Mutating a minibinder against a PadR domain protein

The target is a bacterial transcription regulator PadR N-terminal domain-containing protein.

Target sequence: MPGGPGLRQGRGGGHRKMFFLQSCLLVLLHREPGYGYSLMSGLQEFGFEAGQMDISILYRVLRDLEAAQLVSSAWDENSLGPKRRVYTITALGEAHLADWMQSLRQRRRQIETLETAYDTVTHSD

Starting binder sequence: MSKIERILEKVEEFLREKEEEVERLRRFLEEYGPKASEERIMQQTFDFGYDVYSLRKDLEDDVEDILEEED

Here is the predicted structure of the unmutated complex.
């Protein structure tokens, strides 16, 4: 169950990292539509340091989510000055996010079981 | 046209489209930059980066398609 069904586009071991990043982005967009730079800033809530994340990874993930129709984007023609791209989660994206959250909750329970086992060995016997 | 000539054509198209994106950003910086907040400038440069990334990916996909064609 770890690793979840997220969108696969990476090579090597990147699939699990991408699944978590994709989930974070969908959560941010589930709260409200957003601009791409605002999404980068919002990821700090989940532990993604702005100076340490390669921005091209974010570009790839956003493009992949849009290609899979989990998000859509449109130009905000009424913005101040030149238009900006606004991302919005779709109904399909909301359904996938719910499934992905169940996978992440199951992973959390597995980790808690491991922690409990470790604590039992080290504290009571 | 040979596969190589077609690939070169795609590279040249990418360069022209990228130049259009540079001009769009230059116009924003010249016309709105002096009045724009730092956040607004960062939003615009993010969009520029995303658009250029997308153009590069389109080129990569086109080259793969050309190379995968049977002779």
């Amino acid at each position: 169950m770890p690793g979840g069904p997220g969108l696969r586009q990476g090579r090597g071991g990147g699939h699990r990292k991408m699944f978590f990043l994709q989930s974070c982005l969908l959560v941010l967009l589930h709260r409200e539509p957003g601009y791409g730079y605002s999404l980068m800033s919002g990821l700090q809530e989940f532990g993604f340091e702005a100076g340490q994340m390669d921005i091209s990874i974010l570009y790839r993930v956003l493009r992949d989510l849009e290609a899979a129709q989990l998000v859509s984007s449109a130009w905000d023609e009424n913005s101040l000055g030149p238009k900006r791209r606004v991302y919005t989660i779709t109904a399909l994206g909301e359904a996938h996010l719910a499934d992905w959250m169940q996978s992440l909750r199951q992973r959390r329970r597995q980790i808690e079981t491991l922690e409990t086992a470790y604590d039992t060995v080290t504290h009571s016997d | 046209m040979s596969k190589i000539e077609r690939i070169l054509e795609k590279v040249e198209e990418f360069l022209r489209e990228k130049e259009e994106e540079v001009e769009r950003l230059r116009r924003f910086l010249e016309e709105y930059g002096p009045k724009a907040s730092e956040e607004r400038i960062m939003q615009q440069t993010f969009d520029f980066g995303y658009d250029v990334y997308s153009l590069r990916k389109d080129l990569e996909d086109d080259v793969e398609d050309i190379l995968e064609e049977e002779d």

All structures and outcomes here are computed predictions, with no experiment to confirm them.

1. Q: What is the expected affinity change when the starting binder takes F28L, E39D and D61G? A: A large predicted decrease, so the starting design remains the parent, the best binder so far. Its F28, on helix 1, rests against target P82, while E39 and D61 on helix 2 only graze target S38 and R63. The variant cannot be placed reliably. Aromatic rings stack well on proline, so F28L may hurt, but glycine could also loosen helix 2.

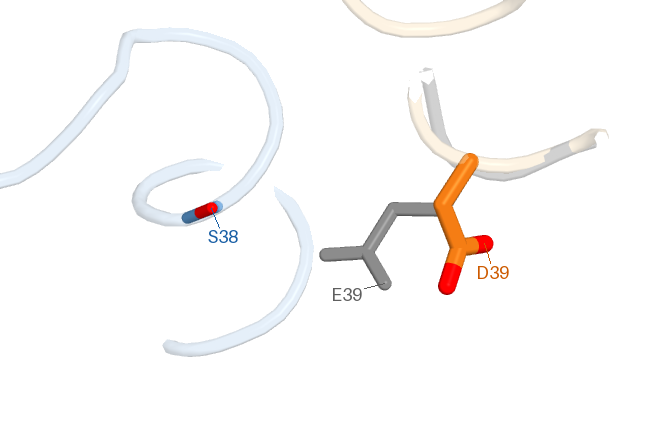
Binder E39D near target S38, laid onto the parent's pose, with the old side chain gray, the new one orange and the target blue. Here and below, any dashes link polar atoms that lie close in one sampled model; the text goes by what most predictions agree on, which may be fewer bonds.

2. Q: Could Q43F with G49R boost the binder's hold on the target? A: No, predicted binding falls steeply, and both are dropped. Binder Q43 lies against target Y37 and hydrogen-bonds to target R84, while G49 just brushes target Y59. No dependable bound structure emerges for the variant. Phenylalanine cannot make that hydrogen bond, and arginine may not fit where glycine sits.

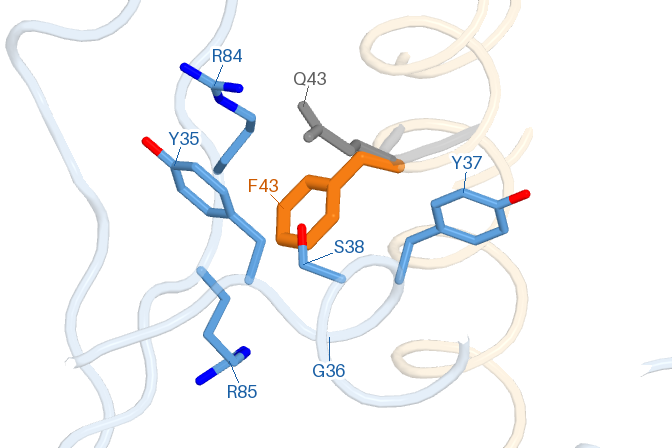
Binder Q43F, laid onto the parent's pose, among target Y37, R84 and their neighbors.

3. Q: Would R40Y, F46I and Y50M be a step backward? A: Yes, modelled binding is far worse, and the parent stays. Binder R40 hydrogen-bonds to the backbone of target P82. Binder F46 nestles among target G36, Y37, I55, L58, Y59 and L62, and Y50, one turn along, covers target Y59, L62, R63 and R85. The variant's placement is uncertain. Removing both rings plausibly strips away central packing, though no mutation is tested alone.

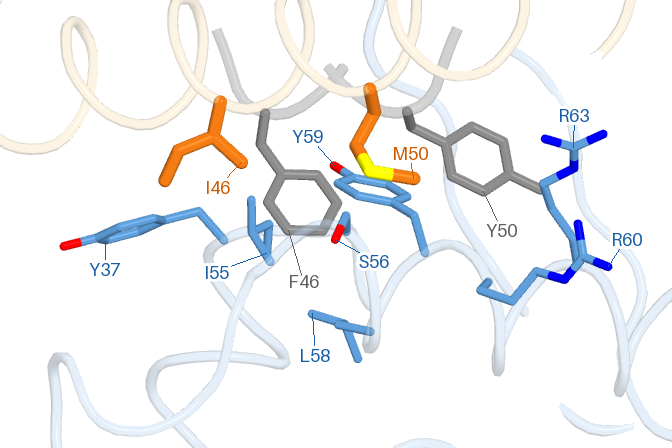
Binder F46I and Y50M, with target residues including Y37, I55, L58, Y59 and R63.

4. Q: Does combining E39Q, Q44W and K57R sacrifice binding strength? A: Yes, much of the predicted strength goes, and the set is discarded. Binder E39 skims target S38, Q44 skims target P82 and K83, and K57 leans on target R63. The variant has no trustworthy pose. Tryptophan might crowd the target loop, but these modest contacts do not identify the cause.

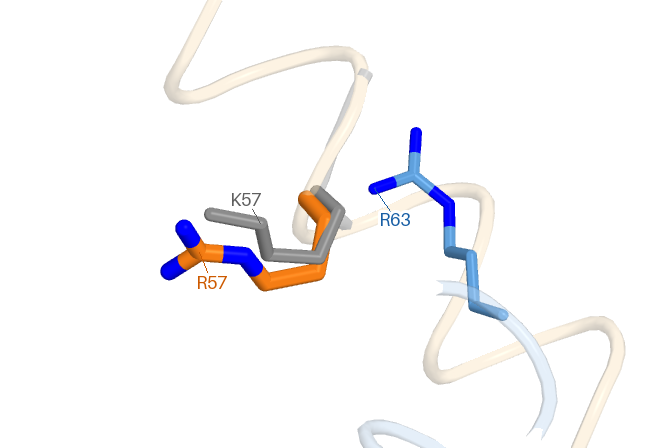
Binder K57R beside target R63, laid onto the parent's pose.

5. Q: What would you expect Y32I and D51Q to do to binding strength, if anything? A: Probably nothing, as the prediction is about level, and neither is kept. Binder Y32 lies on target G81 and P82, whereas isoleucine hardly reaches target L80. Binder position 51 trades a salt bridge with target R85 for packing on target W75. The pose shifts: binder F28 and R40 let go of target P82, while E21 hydrogen-bonds to the backbone of target K83 and R24 meets target G81 and K83. These gains may offset the losses.

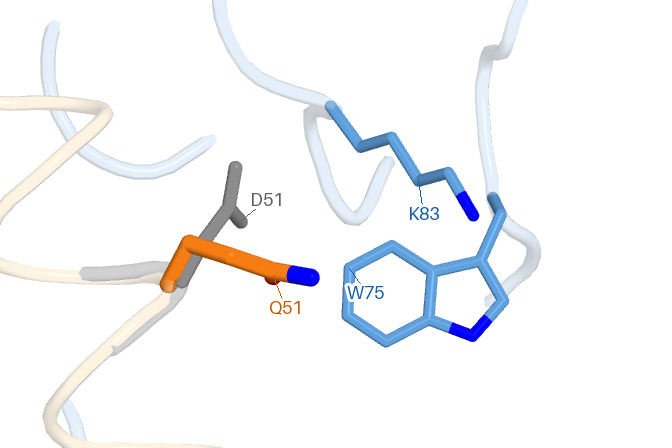
Binder D51Q with target W75 and K83, the parent laid onto the new pose.

6. Q: Could Y32W with S54N boost affinity? A: Yes, predicted binding improves, and this variant becomes the parent. Tryptophan keeps helix 1 against target G81 and P82, offering a broader ring. Binder S54 scarcely reaches target R63, but the longer asparagine hydrogen-bonds to it. Nearby, the backbone of binder F46 gains a hydrogen bond to target Y59, and binder Y50 gains one to the backbone of target R63 while also meeting target Y87. Either mutation, or both, may seat the binder more snugly.

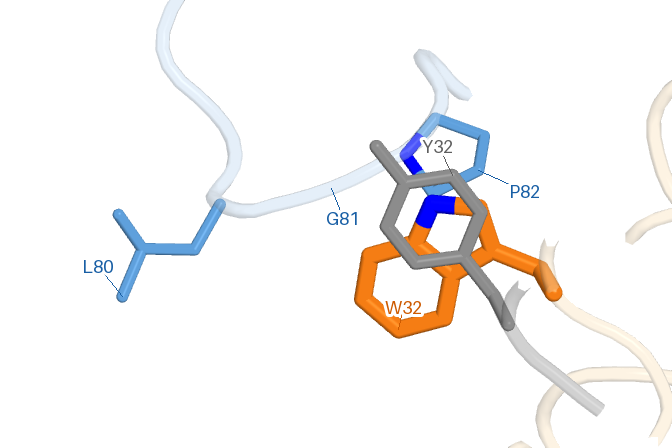
Binder Y32W beside target L80, G81 and P82.

7. Q: What affinity change is expected from F46N with K57D? A: A large computed decrease, so neither carries forward. Binder F46 fills a largely nonpolar pocket, and K57 rests on target R63. No reliable complex is found for the variant. Small, polar asparagine seems a poor match for target I55, L58 and L62, although the aspartate's share of the loss is unknown.

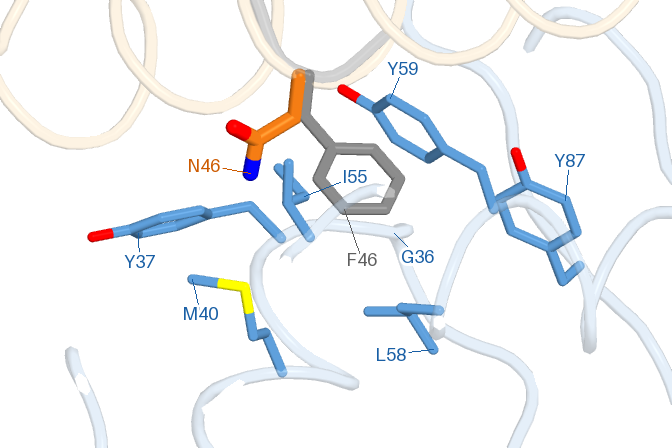
Binder F46N, laid onto the parent's pose, with target residues including M40, I55, L58 and Y59.

8. Q: Would E39Q, D51N and K57Q set this binder back? A: Yes, predicted binding worsens, and the parent is retained. Binder position 39 goes from grazing target S38 to packing against target Y37, and position 57 still touches target R63. However, binder D51's salt bridge to target R85 gives way to a faint contact with target W75. That lost charge pair is a plausible cost, here without the compensating contacts seen in trial 5.

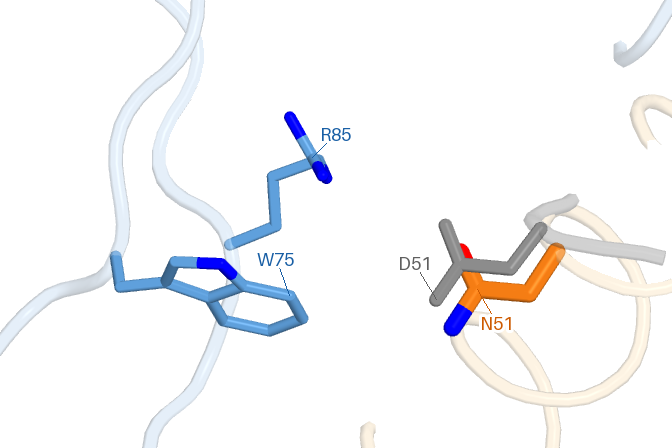
Binder D51N with target W75 and R85.

9. Q: Do Q43T and F46V sacrifice binding strength? A: Yes, the predicted loss is large, and both are rejected. In the parent, Q43 hydrogen-bonds to target R84 and F46 reaches target I55, L58 and L62. The variant lacks a convincing pose. Both replacements are shorter and branch close to the backbone, so they may fall short of these partners and also suit a helix less well.

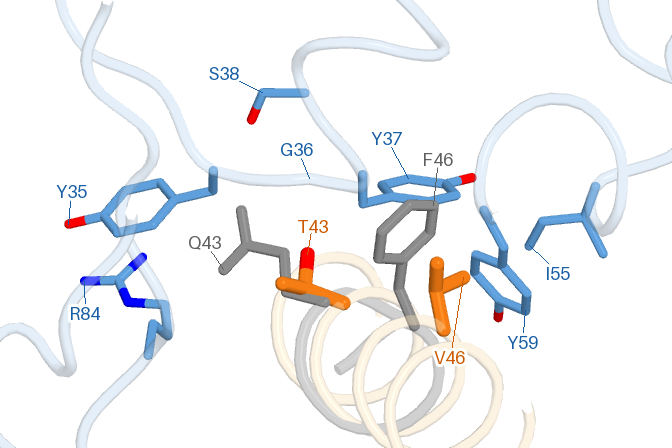
Binder F46V and Q43T, laid onto the parent's pose, near target Y37, I55, Y59 and R84.

10. Q: What, if anything, should K57L and E64I do to binding? A: Weaken it greatly, according to the prediction, so the parent stands. Leucine lies against target R63 as lysine does, and binder position 64 has no lasting target contact before or after. The hydrogen bond from the backbone of binder F46 to target Y59 disappears, but the contacts do not explain so large a drop.

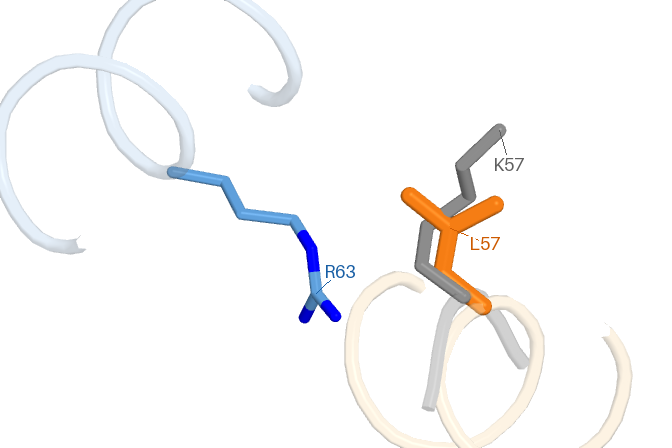
Binder K57L next to target R63.

11. Q: What is the expected affinity change for N54H with D58Y? A: A steep predicted decrease, and the pair is set aside. Both parent residues hold target R63, N54 through a hydrogen bond and D58 through a salt bridge. The variant cannot be positioned with confidence. Two bulkier rings, with no negative charge, probably suit this arginine less well than a compact amide and an acid.

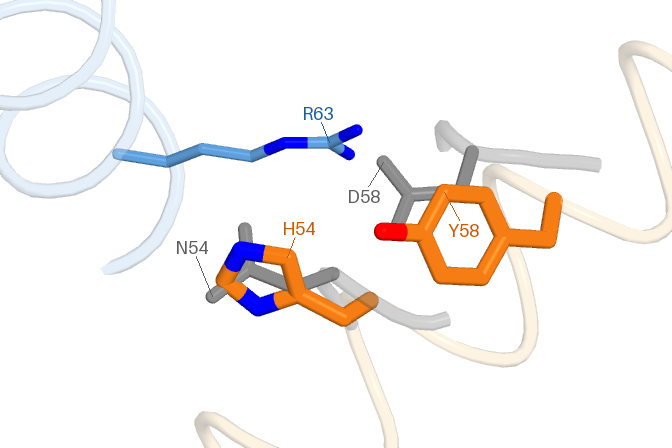
Binder N54H and D58Y with target R63.

12. Q: Could M42F, Q43D and Y53F tighten the binder's grip? A: Yes, modelled binding improves, and all three enter the parent. Binder M42 touches only target Y37, while phenylalanine also reaches target G36 and M40. At binder position 43, aspartate turns a hydrogen bond with target R84 into a salt bridge and hydrogen-bonds to the backbone of target G36 and Y37. Binder F53 keeps tyrosine's contacts with target Y59, R60 and R63, suggesting the hydroxyl is dispensable. Binder E39 also pairs with target R84 and D47 settles against target R85, though F46 leaves target Y37. Broader packing and better charge matching may both contribute.

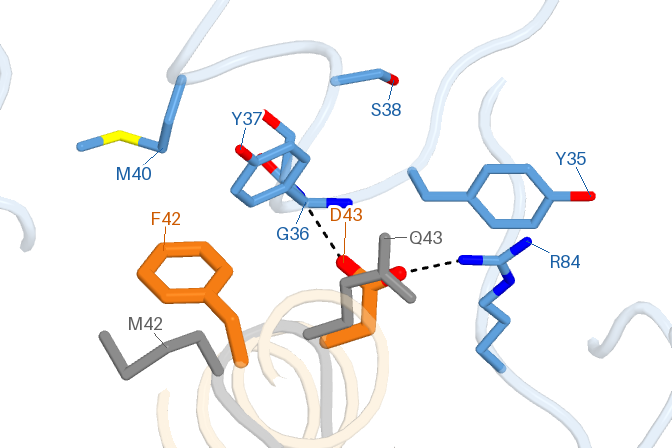
Binder Q43D and M42F, with target residues including G36, Y37, M40 and R84.

13. Q: Would Q44N with F46Y be a step backward? A: Yes, predicted binding worsens sharply, and neither is adopted. In this parent, Q44 hydrogen-bonds to the backbone of target K83, whereas asparagine only brushes that loop. Binder Y46 stays in the pocket and meets target Y87, but loses target L62 and the backbone hydrogen bond to target Y59. The pocket may accommodate an added hydroxyl poorly, though the two mutations are not separated.

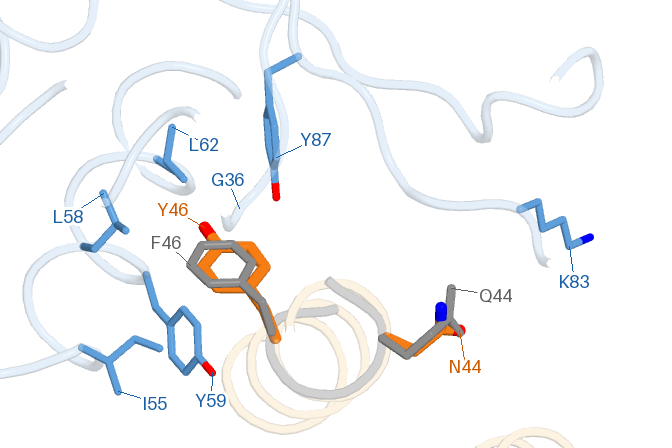
Binder F46Y and Q44N, with target residues including Y59, L62, K83 and Y87.

14. Q: Does E39M with D58E give up binding strength? A: Yes, computed strength drops far below that of the parent, which stays. Binder E39 touches target Y37 and forms a salt bridge with target R84, while D58 forms one with target R63. The variant's binding mode is unresolved. Methionine removes one charge and glutamate moves the other farther out, so both pairings may suffer.

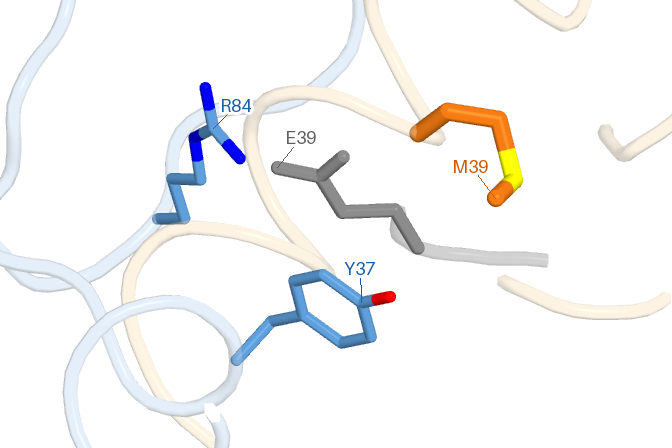
Binder E39M near target Y37 and R84, laid onto the parent's pose.

15. Q: What would you expect Q44A and K57A to do to binding, if anything? A: Strengthen it, the prediction says, and both join the parent. Binder A44 gives up the hydrogen bond to the backbone of target K83, A57 still touches target R63, and R40 gains packing against target P82. Alanine favors helices and may steady helix 2, but the contacts alone do not account for the gain. The expendable bond at position 44 also points to F46Y as the likelier problem in trial 13.

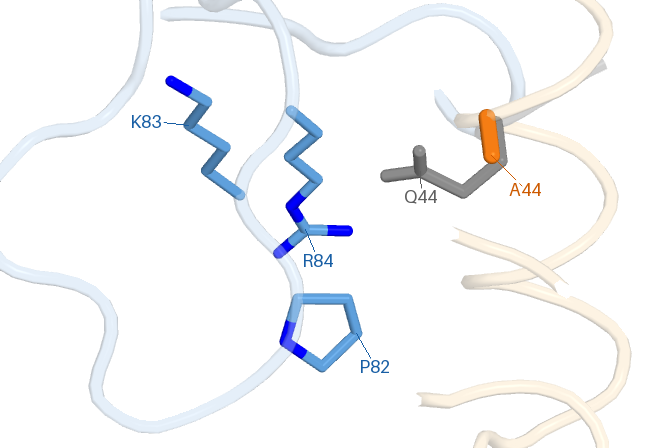
Binder Q44A beside target P82, K83 and R84.

16. Q: What affinity change is expected from L8K, E38R and D71Q? A: None to speak of is predicted, and the parent is kept. These binder positions lie in helix 1, helix 2 and the terminal loop, respectively. None makes a persistent target contact before or after mutation, which probably explains why their charges matter little.

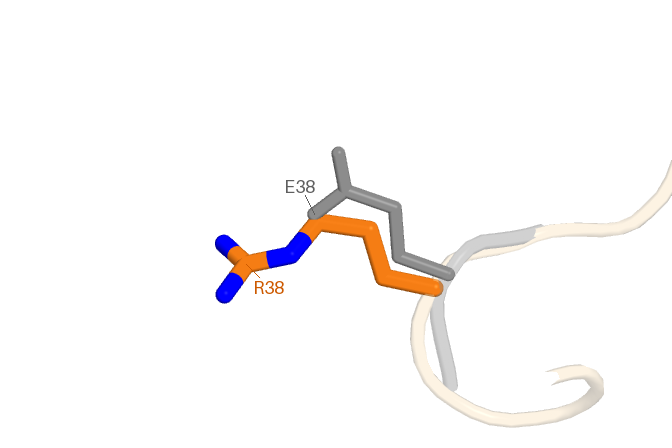
Binder E38R, with no target residue near enough to draw.

The best design overall comes from trial 15 and carries Y32W, M42F, Q43D, Q44A, Y53F, S54N and K57A. It is predicted to bind far better than the start, with a confidently modelled interface.

Final binder sequence: MSKIERILEKVEEFLREKEEEVERLRRFLEEWGPKASEERIFDATFDFGYDVFNLRADLEDDVEDILEEED

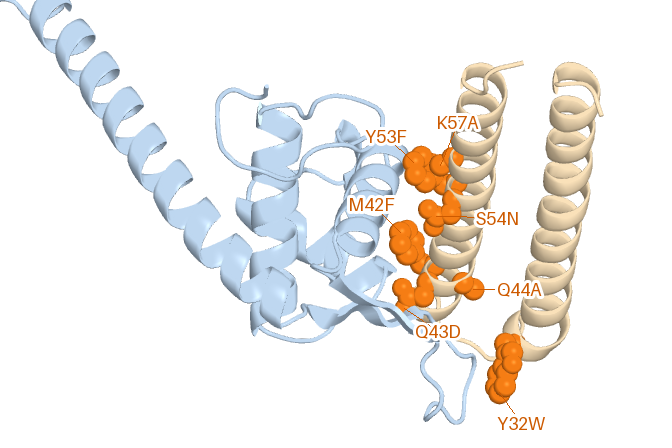
The whole final complex, with the target pale blue, the binder pale orange and side chains that differ from the start as orange spheres.

For this target, the predictions favor a stripe of aromatic residues along binder helix 2. At its center, phenylalanine at 46 fills the pocket lined by target M40, I55, L58, Y59 and L62. Phenylalanine at 42 covers target G36, Y37 and M40, tyrosine at 50 both packs and hydrogen-bonds around target L62, R63 and E66, and a ring at 53 lies over target Y59 and R60. On helix 1, binder F28 and W32 hold the target loop at P82.

Around these rings, the predictions favor short acids and amides facing the target's arginines: binder D43 for target R84, D47 and D51 for target R85, and N54, D58 and D61 for target R63. Binder D65 also pairs with target R11, though no trial probes it. Alanine suffices at binder positions 44 and 57.

The predictions argue against replacing binder F46, even with tyrosine, since every variant that does so fares far worse. They also discourage altering binder D58 or putting bulky side chains at 44 and 49. Because every trial combines mutations, each of these single-position preferences remains an inference.